Student: The target is the bacterial ribonuclease P protein component: MLAKKFRLTGGKDFKNVEVNGKTFQSANFGIAYLDKKDVGPPRFAFVVSTKISKEAVDRNTIKRHISETVRLMVNEVKEGYDVVFLAKPSIMRCPADEIAREVRIAVRASGITK

The starting antibody Fv is: VH: DVQLQESGPSLVKPSQTLSLTCSVTGDDFILSEGSWIRKFPGNRLEYMGYVFEGFKPQYNPSLKSRISITRDTSKNQYYLDLNSVTTEDTATYYCANTAEGYWGQGTLVTVSA VL: DIVLTQSPATLSVTPGNSVSLSCRASQSVGENLHWYQQKSHESPRLLIKFVDLLESGIPSRFSGSGSGTDFTLSINSVETEDFGMYFCQQEMNNERTFGGGTKLEIK

Predicted starting complex, target first:
Amino acid sequence: MLAKKFRLTGGKDFKNVEVNGKTFQSANFGIAYLDKKDVGPPRFAFVVSTKISKEAVDRNTIKRHISETVRLMVNEVKEGYDVVFLAKPSIMRCPADEIAREVRIAVRASGITK
Amino acid sequence: DVQLQESGPSLVKPSQTLSLTCSVTGDDFILSEGSWIRKFPGNRLEYMGYVFEGFKPQYNPSLKSRISITRDTSKNQYYLDLNSVTTEDTATYYCANTAEGYWGQGTLVTVSA
Amino acid sequence: DIVLTQSPATLSVTPGNSVSLSCRASQSVGENLHWYQQKSHESPRLLIKFVDLLESGIPSRFSGSGSGTDFTLSINSVETEDFGMYFCQQEMNNERTFGGGTKLEIK
Repeated sequence: MLAKKFRLTGGKDFKNVEVNGKTFQSANFGIAYLDKKDVGPPRFAFVVSTKISKEAVDRNTIKRHISETVRLMVNEVKEGYDVVFLAKPSIMRCPADEIAREVRIAVRASGITK
Repeated sequence: DVQLQESGPSLVKPSQTLSLTCSVTGDDFILSEGSWIRKFPGNRLEYMGYVFEGFKPQYNPSLKSRISITRDTSKNQYYLDLNSVTTEDTATYYCANTAEGYWGQGTLVTVSA
Repeated sequence: DIVLTQSPATLSVTPGNSVSLSCRASQSVGENLHWYQQKSHESPRLLIKFVDLLESGIPSRFSGSGSGTDFTLSINSVETEDFGMYFCQQEMNNERTFGGGTKLEIK
């Protein structure tokens, strides 16, 4: 579980990423990110909509797979970023180890790492 | 299965706007990403840009001043507008969800006086 | 800008033989390198994502390898259906570019 200081919460901050951020597309998810240009820790939200699965256990499992990978690489992410992961339907067919690898590759390719 | 299909004019005059529609059909395809790619004579591929969910579109910097990509989720459609075209914009245009590997069949657009 | 250079431009092969297609990046792209096939009058078809992850429905005779700047697509025992164009593609830092392609043709 990500430490509280790395969690993106609050609708206003989420909306700011939605309106002003950039995105990076991967096979099983997209990443939206915004440089707030401050020195605070990076913050993350993980979105799995009911369109992906109506079963809460499925959605929480997917969130956990993404967030655990992010937790293990959080020190690679630049300060001042708010980051939102949005799952795609294809993620339901993706093994956990492939999700983890894809997260590492996408975070590094998006340009938000040190 | 998901299917993408391009539609629009096959001939556009220089200085006009090229407008294409991508229609998406299939089960529960969510329209998470709508991309446009073009293939020039001589087989060179160029990624033009995309729209993702409700986020603002991302464009190839070389096209940024004259490209617009939009979507209408109620119609399951994506759109490409390319302003001020020249003969160098003659290409086969593809709509795609490149991250998930879905491509339309492509439509040839010729820009000619 | 990251330039992808594919070699050879054309590769002639007898069906049943194995081939390797090269893609070289002007700067490191890490593992963010993908391979496409395009046959005459068809749209591009994604074969491999992230260097070595084979897409669903792609025959196991296709494989990918490499990292950083040097990448290879291998086809073990080429079949007649494999002839066509092959492109590598990278998307590092949201800069999506394609290589110039390799034409695989019957010898």

Tutor: Every structure and binding outcome here is predicted by computation rather than measured.

Student: Numbering sequentially along each chain, what does heavy glutamate 100 to leucine do?

Tutor: It ranks worse, so the starting design remains our template, the best design so far. Heavy Glu100, in CDR-H3, only grazes target Ala27, Lys88 and Ser90. Leucine settles against Ala27 but removes a negative charge near that lysine, which may cost more than the packing returns.

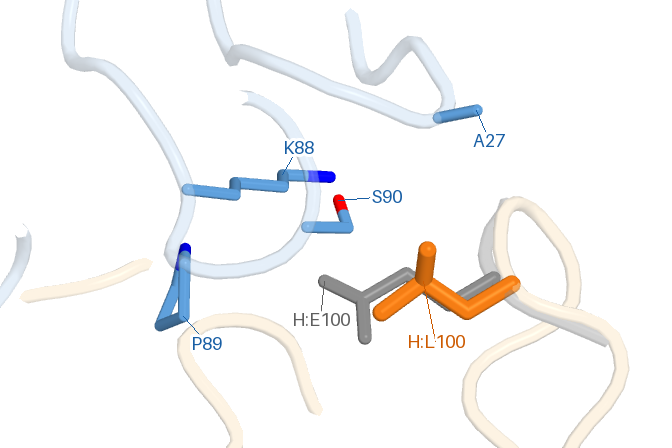
Heavy glutamate 100 to leucine, with the old side chain gray, the new one orange, and target Ala27, Lys88, Pro89 and Ser90 blue. These views use one predicted model apiece and draw its polar contacts as dashes; the text goes by what most predictions agree on, which may be fewer bonds.

Student: What about heavy phenylalanine 52 to asparagine with light phenylalanine 50 to serine?

Tutor: The pair is expected to reduce affinity and is dropped. In CDR-H2, heavy Phe52 lies against target Thr23, Gln25, Gly30 and Leu86. Asparagine hydrogen-bonds to Thr23 and Gln25 but leaves Gly30 and Leu86. In CDR-L2, light Ser50 keeps the backbone hydrogen bond to target Arg101 but loses the ring's contact with Glu102 and Ile105. Lost nonpolar packing is a plausible cause, though neighboring contacts also shift and neither swap can be blamed alone.

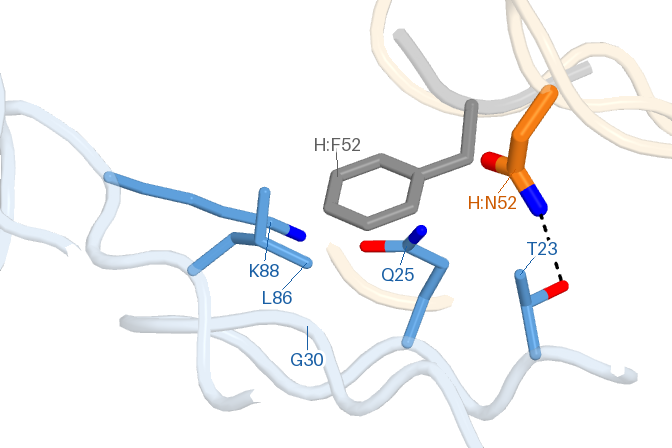
Heavy phenylalanine 52 to asparagine, with target Thr23, Gln25, Gly30, Leu86 and Lys88.

Student: And heavy phenylalanine 55 to glutamate with light leucine 53 to phenylalanine?

Tutor: This step ranks far worse, and the template stays. Heavy Phe55, in CDR-H2, rests on target Glu18, Thr23, Ala32 and Leu86, while light Leu53, in CDR-L2, just brushes target Arg101. The variant cannot be placed reliably, so its contacts are unknown. Glutamate might suit that partly hydrophobic patch poorly and repel Glu18, but the light swap could contribute too.

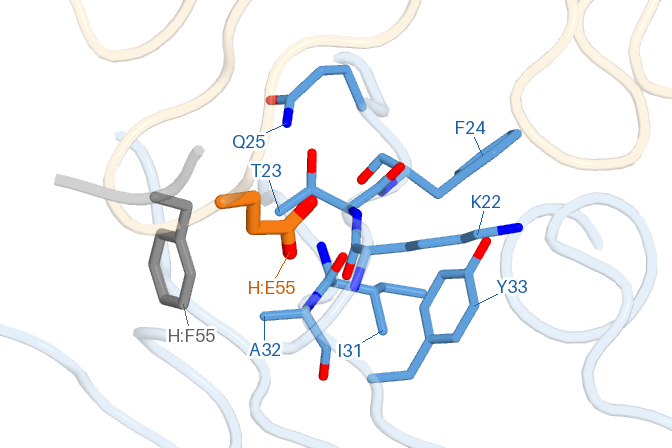
Heavy phenylalanine 55 to glutamate, laid onto the earlier design's pose, with target residues including Thr23, Gln25 and Ala32.

Student: How does heavy glutamate 33 to aspartate fare with light lysine 49 to asparagine?

Tutor: It is computed to be strongly unfavorable, so neither is kept. Heavy Asp33, in CDR-H1, still meets target Gln25, but in this variant lacks glutamate's salt bridge to target Lys88. In the light framework, Lys49 lies against target Ala27, which asparagine hardly reaches. Both side chains get shorter, and either loss could matter.

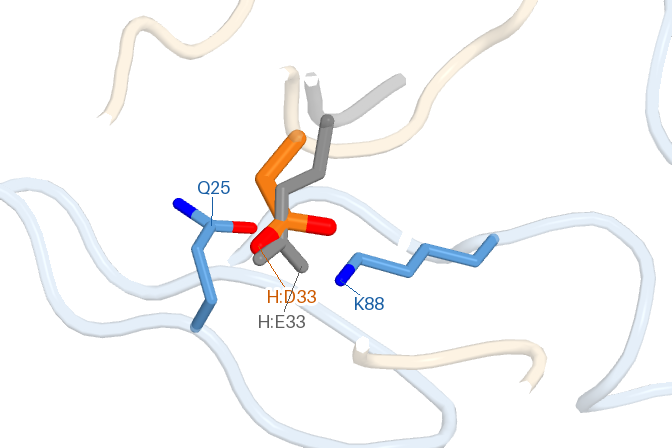
Heavy glutamate 33 to aspartate, beside target Gln25 and Lys88.

Student: What happens with heavy glycine 54 to asparagine?

Tutor: That swap is expected to enhance affinity and enters the template. Glycine at this CDR-H2 position makes no lasting target contact, whereas asparagine rests against Glu18 on a target helix. The gain probably comes from adding contact with a polar side chain that suits a charged neighbor.

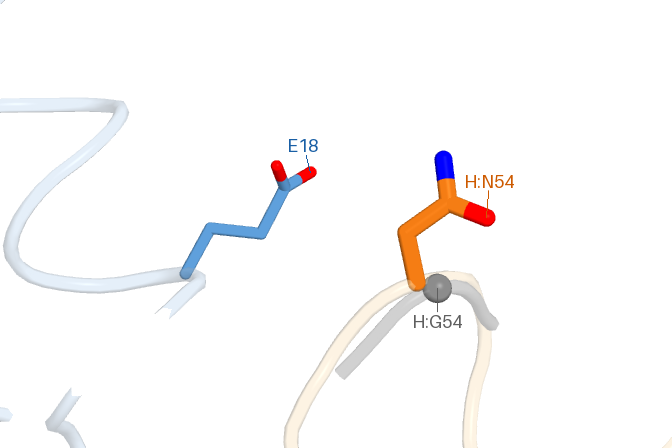
Heavy glycine 54 to asparagine, beside target Glu18.

Student: And light asparagine 93 to glutamine?

Tutor: It ranks worse than the new template and is set aside. Either residue at this CDR-L3 position makes a backbone-to-backbone hydrogen bond with target Ala109. Glutamine adds contact with target Gly111, and light Leu53 now leans on target Arg101, so the contacts do not explain the decline.

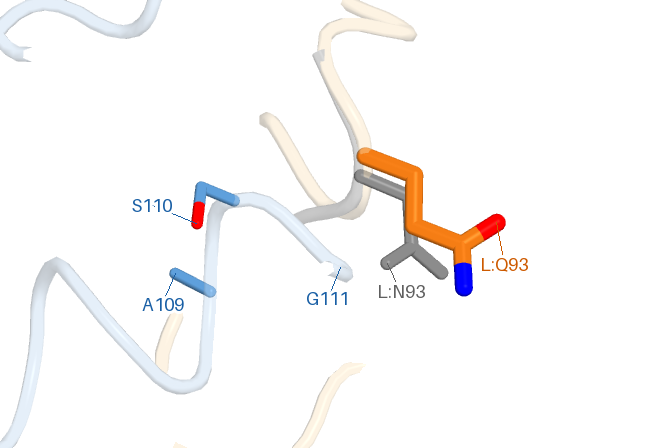
Light asparagine 93 to glutamine, with target Ala109, Ser110 and Gly111.

Student: What of heavy tyrosine 50 to glutamine plus light asparagine 93 to arginine?

Tutor: Together they are computed to be unfavorable, leaving the template unchanged. Heavy Tyr50, in CDR-H2, hydrogen-bonds to the backbone and side chain of target Thr23 and lies against Gln25. Glutamine trades that for a hydrogen bond to Gln25. Light Arg93 preserves the backbone bond to target Ala109. Losing tyrosine's hold on the target strand may matter, but this step does not isolate it.

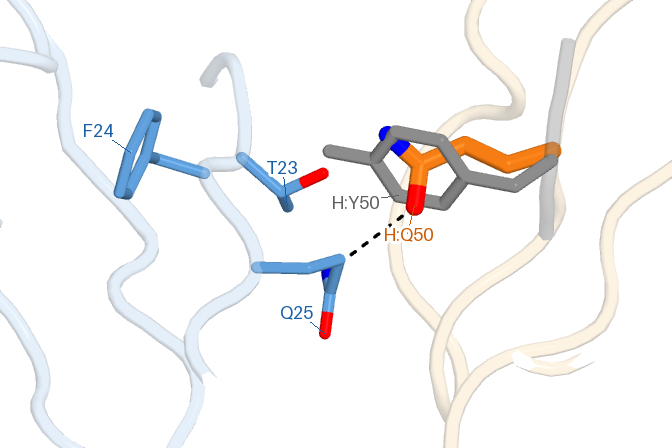
Heavy tyrosine 50 to glutamine, with target Thr23, Phe24 and Gln25.

Student: How about heavy glutamate 33 to aspartate with heavy phenylalanine 52 to tryptophan?

Tutor: This combination ranks better, and both swaps are carried forward. Here heavy Asp33 keeps both the contact with target Gln25 and the salt bridge to Lys88. Heavy Trp52 covers target Thr23, Gln25, Gly30 and Leu86, as phenylalanine does, and heavy Gln58 gains contact with target Thr23. The larger ring may fill the patch more fully, though the credit belongs to the pair. Aspartate is evidently acceptable in this setting, despite its earlier showing.

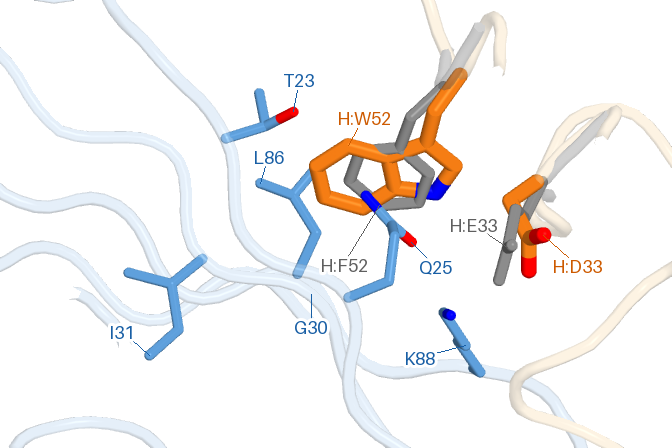
Heavy phenylalanine 52 to tryptophan and glutamate 33 to aspartate, with target Thr23, Gln25, Gly30, Ile31, Leu86 and Lys88.

Student: What follows from heavy aspartate 33 to threonine and heavy phenylalanine 55 to asparagine?

Tutor: They are expected to reduce affinity, so the template holds. Heavy Thr33 hydrogen-bonds to target Gln25 but cannot form the salt bridge to Lys88. Heavy Asn55 bonds to the backbone of target Glu18 and still touches Thr23, but gives up the ring's contacts with Val17, Ala32 and Leu86. The new hydrogen bonds apparently do not repay the lost charge pairing and hydrophobic cover.

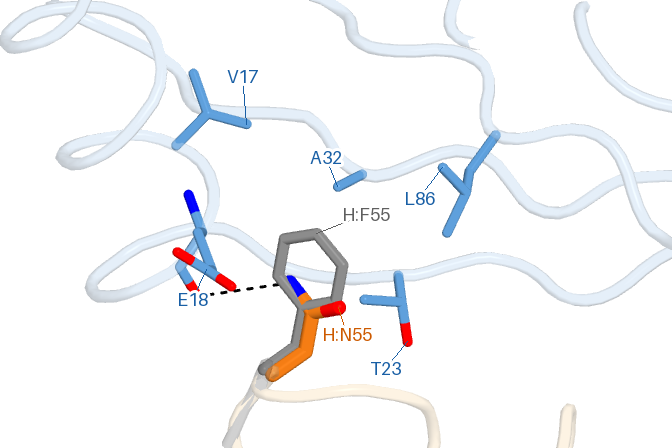
Heavy phenylalanine 55 to asparagine, with target Val17, Glu18, Thr23, Ala32 and Leu86.

Student: And heavy leucine 31 to phenylalanine with light glutamate 91 to glutamine?

Tutor: The step is computed to be favorable and becomes the template. In CDR-H1, heavy Leu31 touches target Ile52 and Pro89; phenylalanine keeps these and extends to Ser49 and Lys51 in a target loop. In CDR-L3, light Gln91 stays against target Phe24 and adds a hydrogen bond to the backbone of Gln25, perhaps because its amide can donate where a carboxylate cannot. Either swap, or both, could supply the gain.

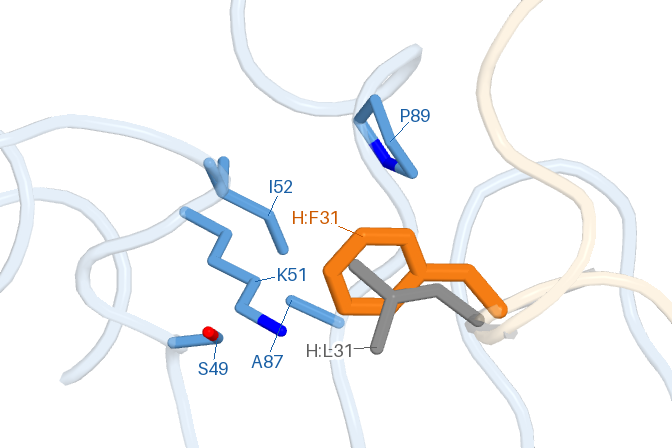
Heavy leucine 31 to phenylalanine, with target Ser49, Lys51, Ile52, Ala87 and Pro89.

Student: What about light leucine 53 to methionine with light asparagine 93 to glutamine?

Tutor: The pair ranks about the same and is not adopted. Light Met53 lies against target Glu98 and Arg101, which leucine only skims. Light Gln93 retains the backbone bond to target Ala109 and again reaches Gly111. The added contact brings no clear predicted benefit.

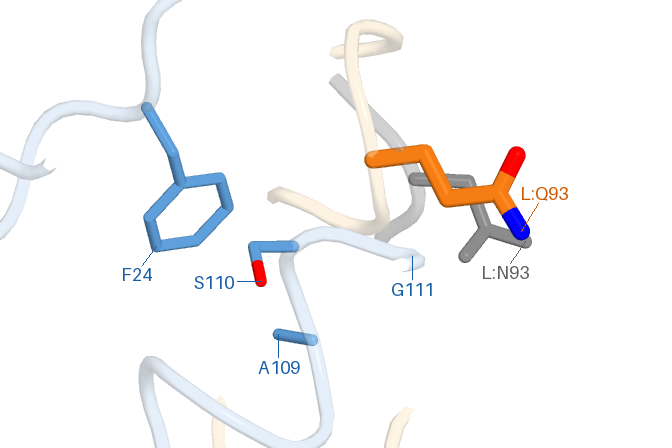
Light asparagine 93 to glutamine, with target Phe24, Ala109, Ser110 and Gly111.

Student: Suppose light leucine 53 to methionine comes with light glutamate 95 to arginine?

Tutor: Predicted affinity is essentially unchanged, and the template stays. Light Met53 again meets target Glu98 and Arg101, while light position 95, in CDR-L3, has no lasting target contact with either charge. Elsewhere, heavy Ile30 leaves target Lys51 and light Asn94 loses its hydrogen bond to target Tyr33, possibly offsetting any gain.

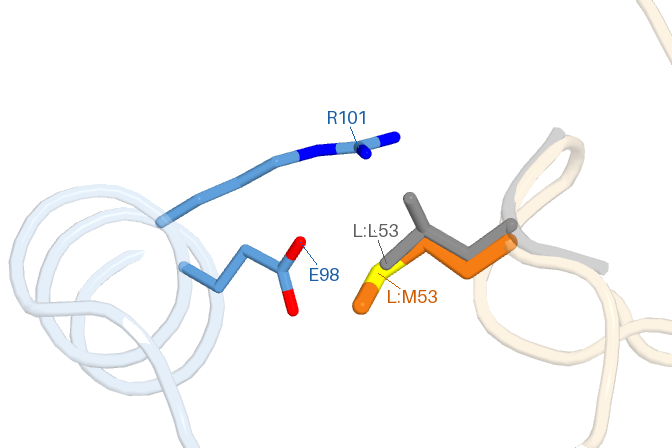
Light leucine 53 to methionine, beside target Glu98 and Arg101.

Student: What does heavy isoleucine 30 to glutamate do?

Tutor: It is computed to be roughly neutral, so isoleucine remains. Both residues, in CDR-H1, lie against target Lys51. Glutamate adds a salt bridge to it, while heavy Trp52 loses contact with target Ile31. The bridge may merely repay the cost of drawing the charges out of water.

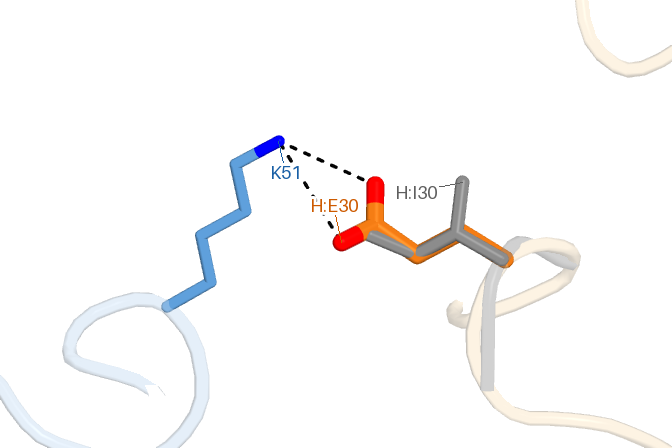
Heavy isoleucine 30 to glutamate, beside target Lys51.

Student: And heavy threonine 98 to asparagine with light leucine 53 to methionine?

Tutor: That ranks about level with the template, which stands. Heavy Thr98, in CDR-H3, has no stable target contact, and asparagine only grazes target Lys88. Light Met53 reaches target Glu98 and Arg101 as before, but contacts elsewhere with target Lys51, Ala27 and Tyr33 drop away. None of these methionine pairings shows a net gain.

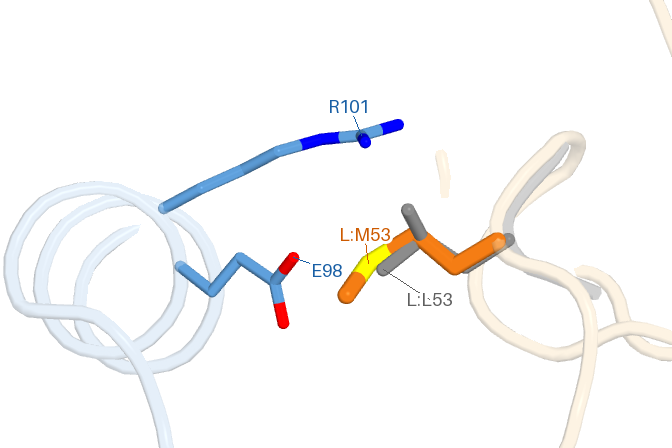
Light leucine 53 to methionine, with target Glu98 and Arg101.

Student: How does light asparagine 93 to glutamine fare alone on this template?

Tutor: Little change in affinity is expected, and asparagine is retained. The backbone bond to target Ala109 persists, and glutamine adds its contact with Gly111. The same swap ranks worse on an earlier template, so its effect seems to depend on context, but it helps in neither.

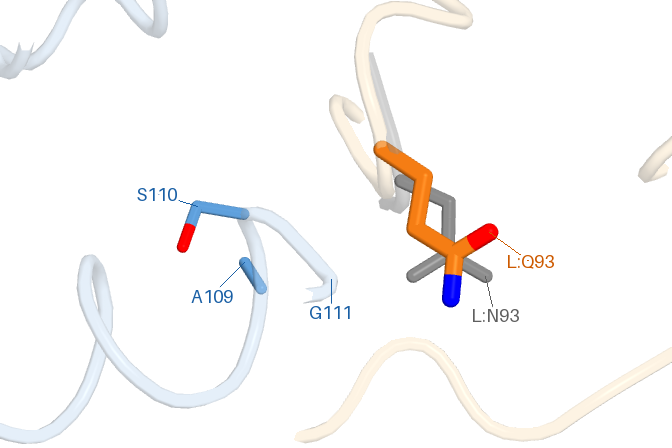
Light asparagine 93 to glutamine, beside target Ala109, Ser110 and Gly111.

Student: What about light phenylalanine 50 to glutamine?

Tutor: It ranks about the same and is not kept. Light Gln50 preserves the backbone hydrogen bond to target Arg101 and the contact with Ile105, but lets go of Ala27 and Glu102. Light Asn32 also leaves target Ile105, and light Asn94 loses its bond to target Thr23. The ring therefore seems dispensable, perhaps because glutamine is long enough to reach Ile105.

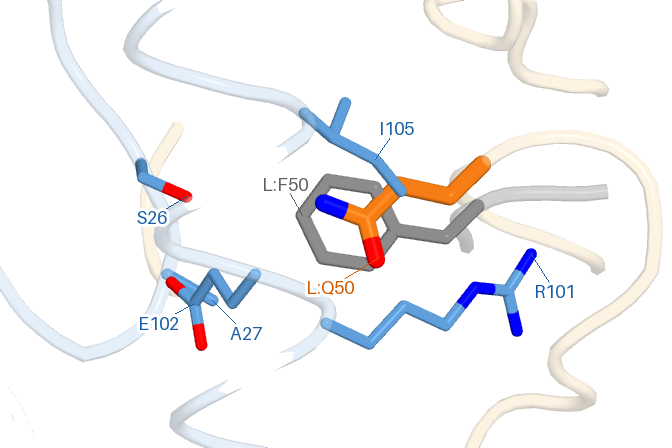
Light phenylalanine 50 to glutamine, with target Ser26, Ala27, Arg101, Glu102 and Ile105.

Student: Which design is best overall?

Tutor: The template carrying heavy Phe31, Asp33, Trp52 and Asn54 with light Gln91. It ranks far better than the start, and its interface is predicted with confidence: VH: DVQLQESGPSLVKPSQTLSLTCSVTGDDFIFSDGSWIRKFPGNRLEYMGYVWENFKPQYNPSLKSRISITRDTSKNQYYLDLNSVTTEDTATYYCANTAEGYWGQGTLVTVSA VL: DIVLTQSPATLSVTPGNSVSLSCRASQSVGENLHWYQQKSHESPRLLIKFVDLLESGIPSRFSGSGSGTDFTLSINSVETEDFGMYFCQQQMNNERTFGGGTKLEIK

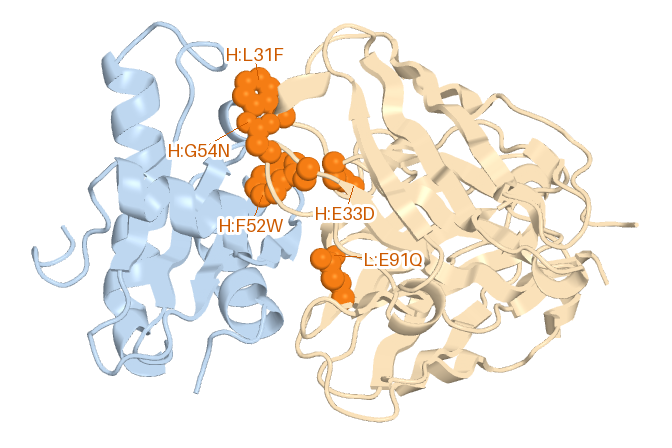
The whole final complex, with the target pale blue, the binder pale orange and side chains that differ from the start as orange spheres.

Student: So what does this target want from a binder?

Tutor: The predictions favor aromatic side chains from CDR-H2 over the target's strands around Thr23, Gln25, Ala32 and Leu86: heavy Tyr50, which also hydrogen-bonds, Trp52 and Phe55. They also favor heavy Phe31 by target Ile52 and Pro89, light Gln91 bonding to the backbone of target Gln25, and heavy Asn54 against target Glu18. Only the Asn54 gain is isolated; the other preferences are inferred from paired swaps. An acidic residue at heavy 33 near target Lys88 looks useful, although its salt bridge is absent from the final model.

On the light chain, Glu31 and Asp52 pair with target Arg101, Asn93 holds target Ala109 through its backbone, and Asn94 bonds to target Thr23 and Tyr33. Of these, only position 93 is varied, and longer side chains there bring no predicted gain.

The predictions argue against trading the heavy aromatics for smaller polar or charged residues, putting leucine at heavy 100, or shortening heavy Glu33 and light Lys49 together. Extra contacts at heavy 30 or light 53 earn little, so the modelled priority is to keep the central strands covered by aromatic rings and their backbone hydrogen-bonded.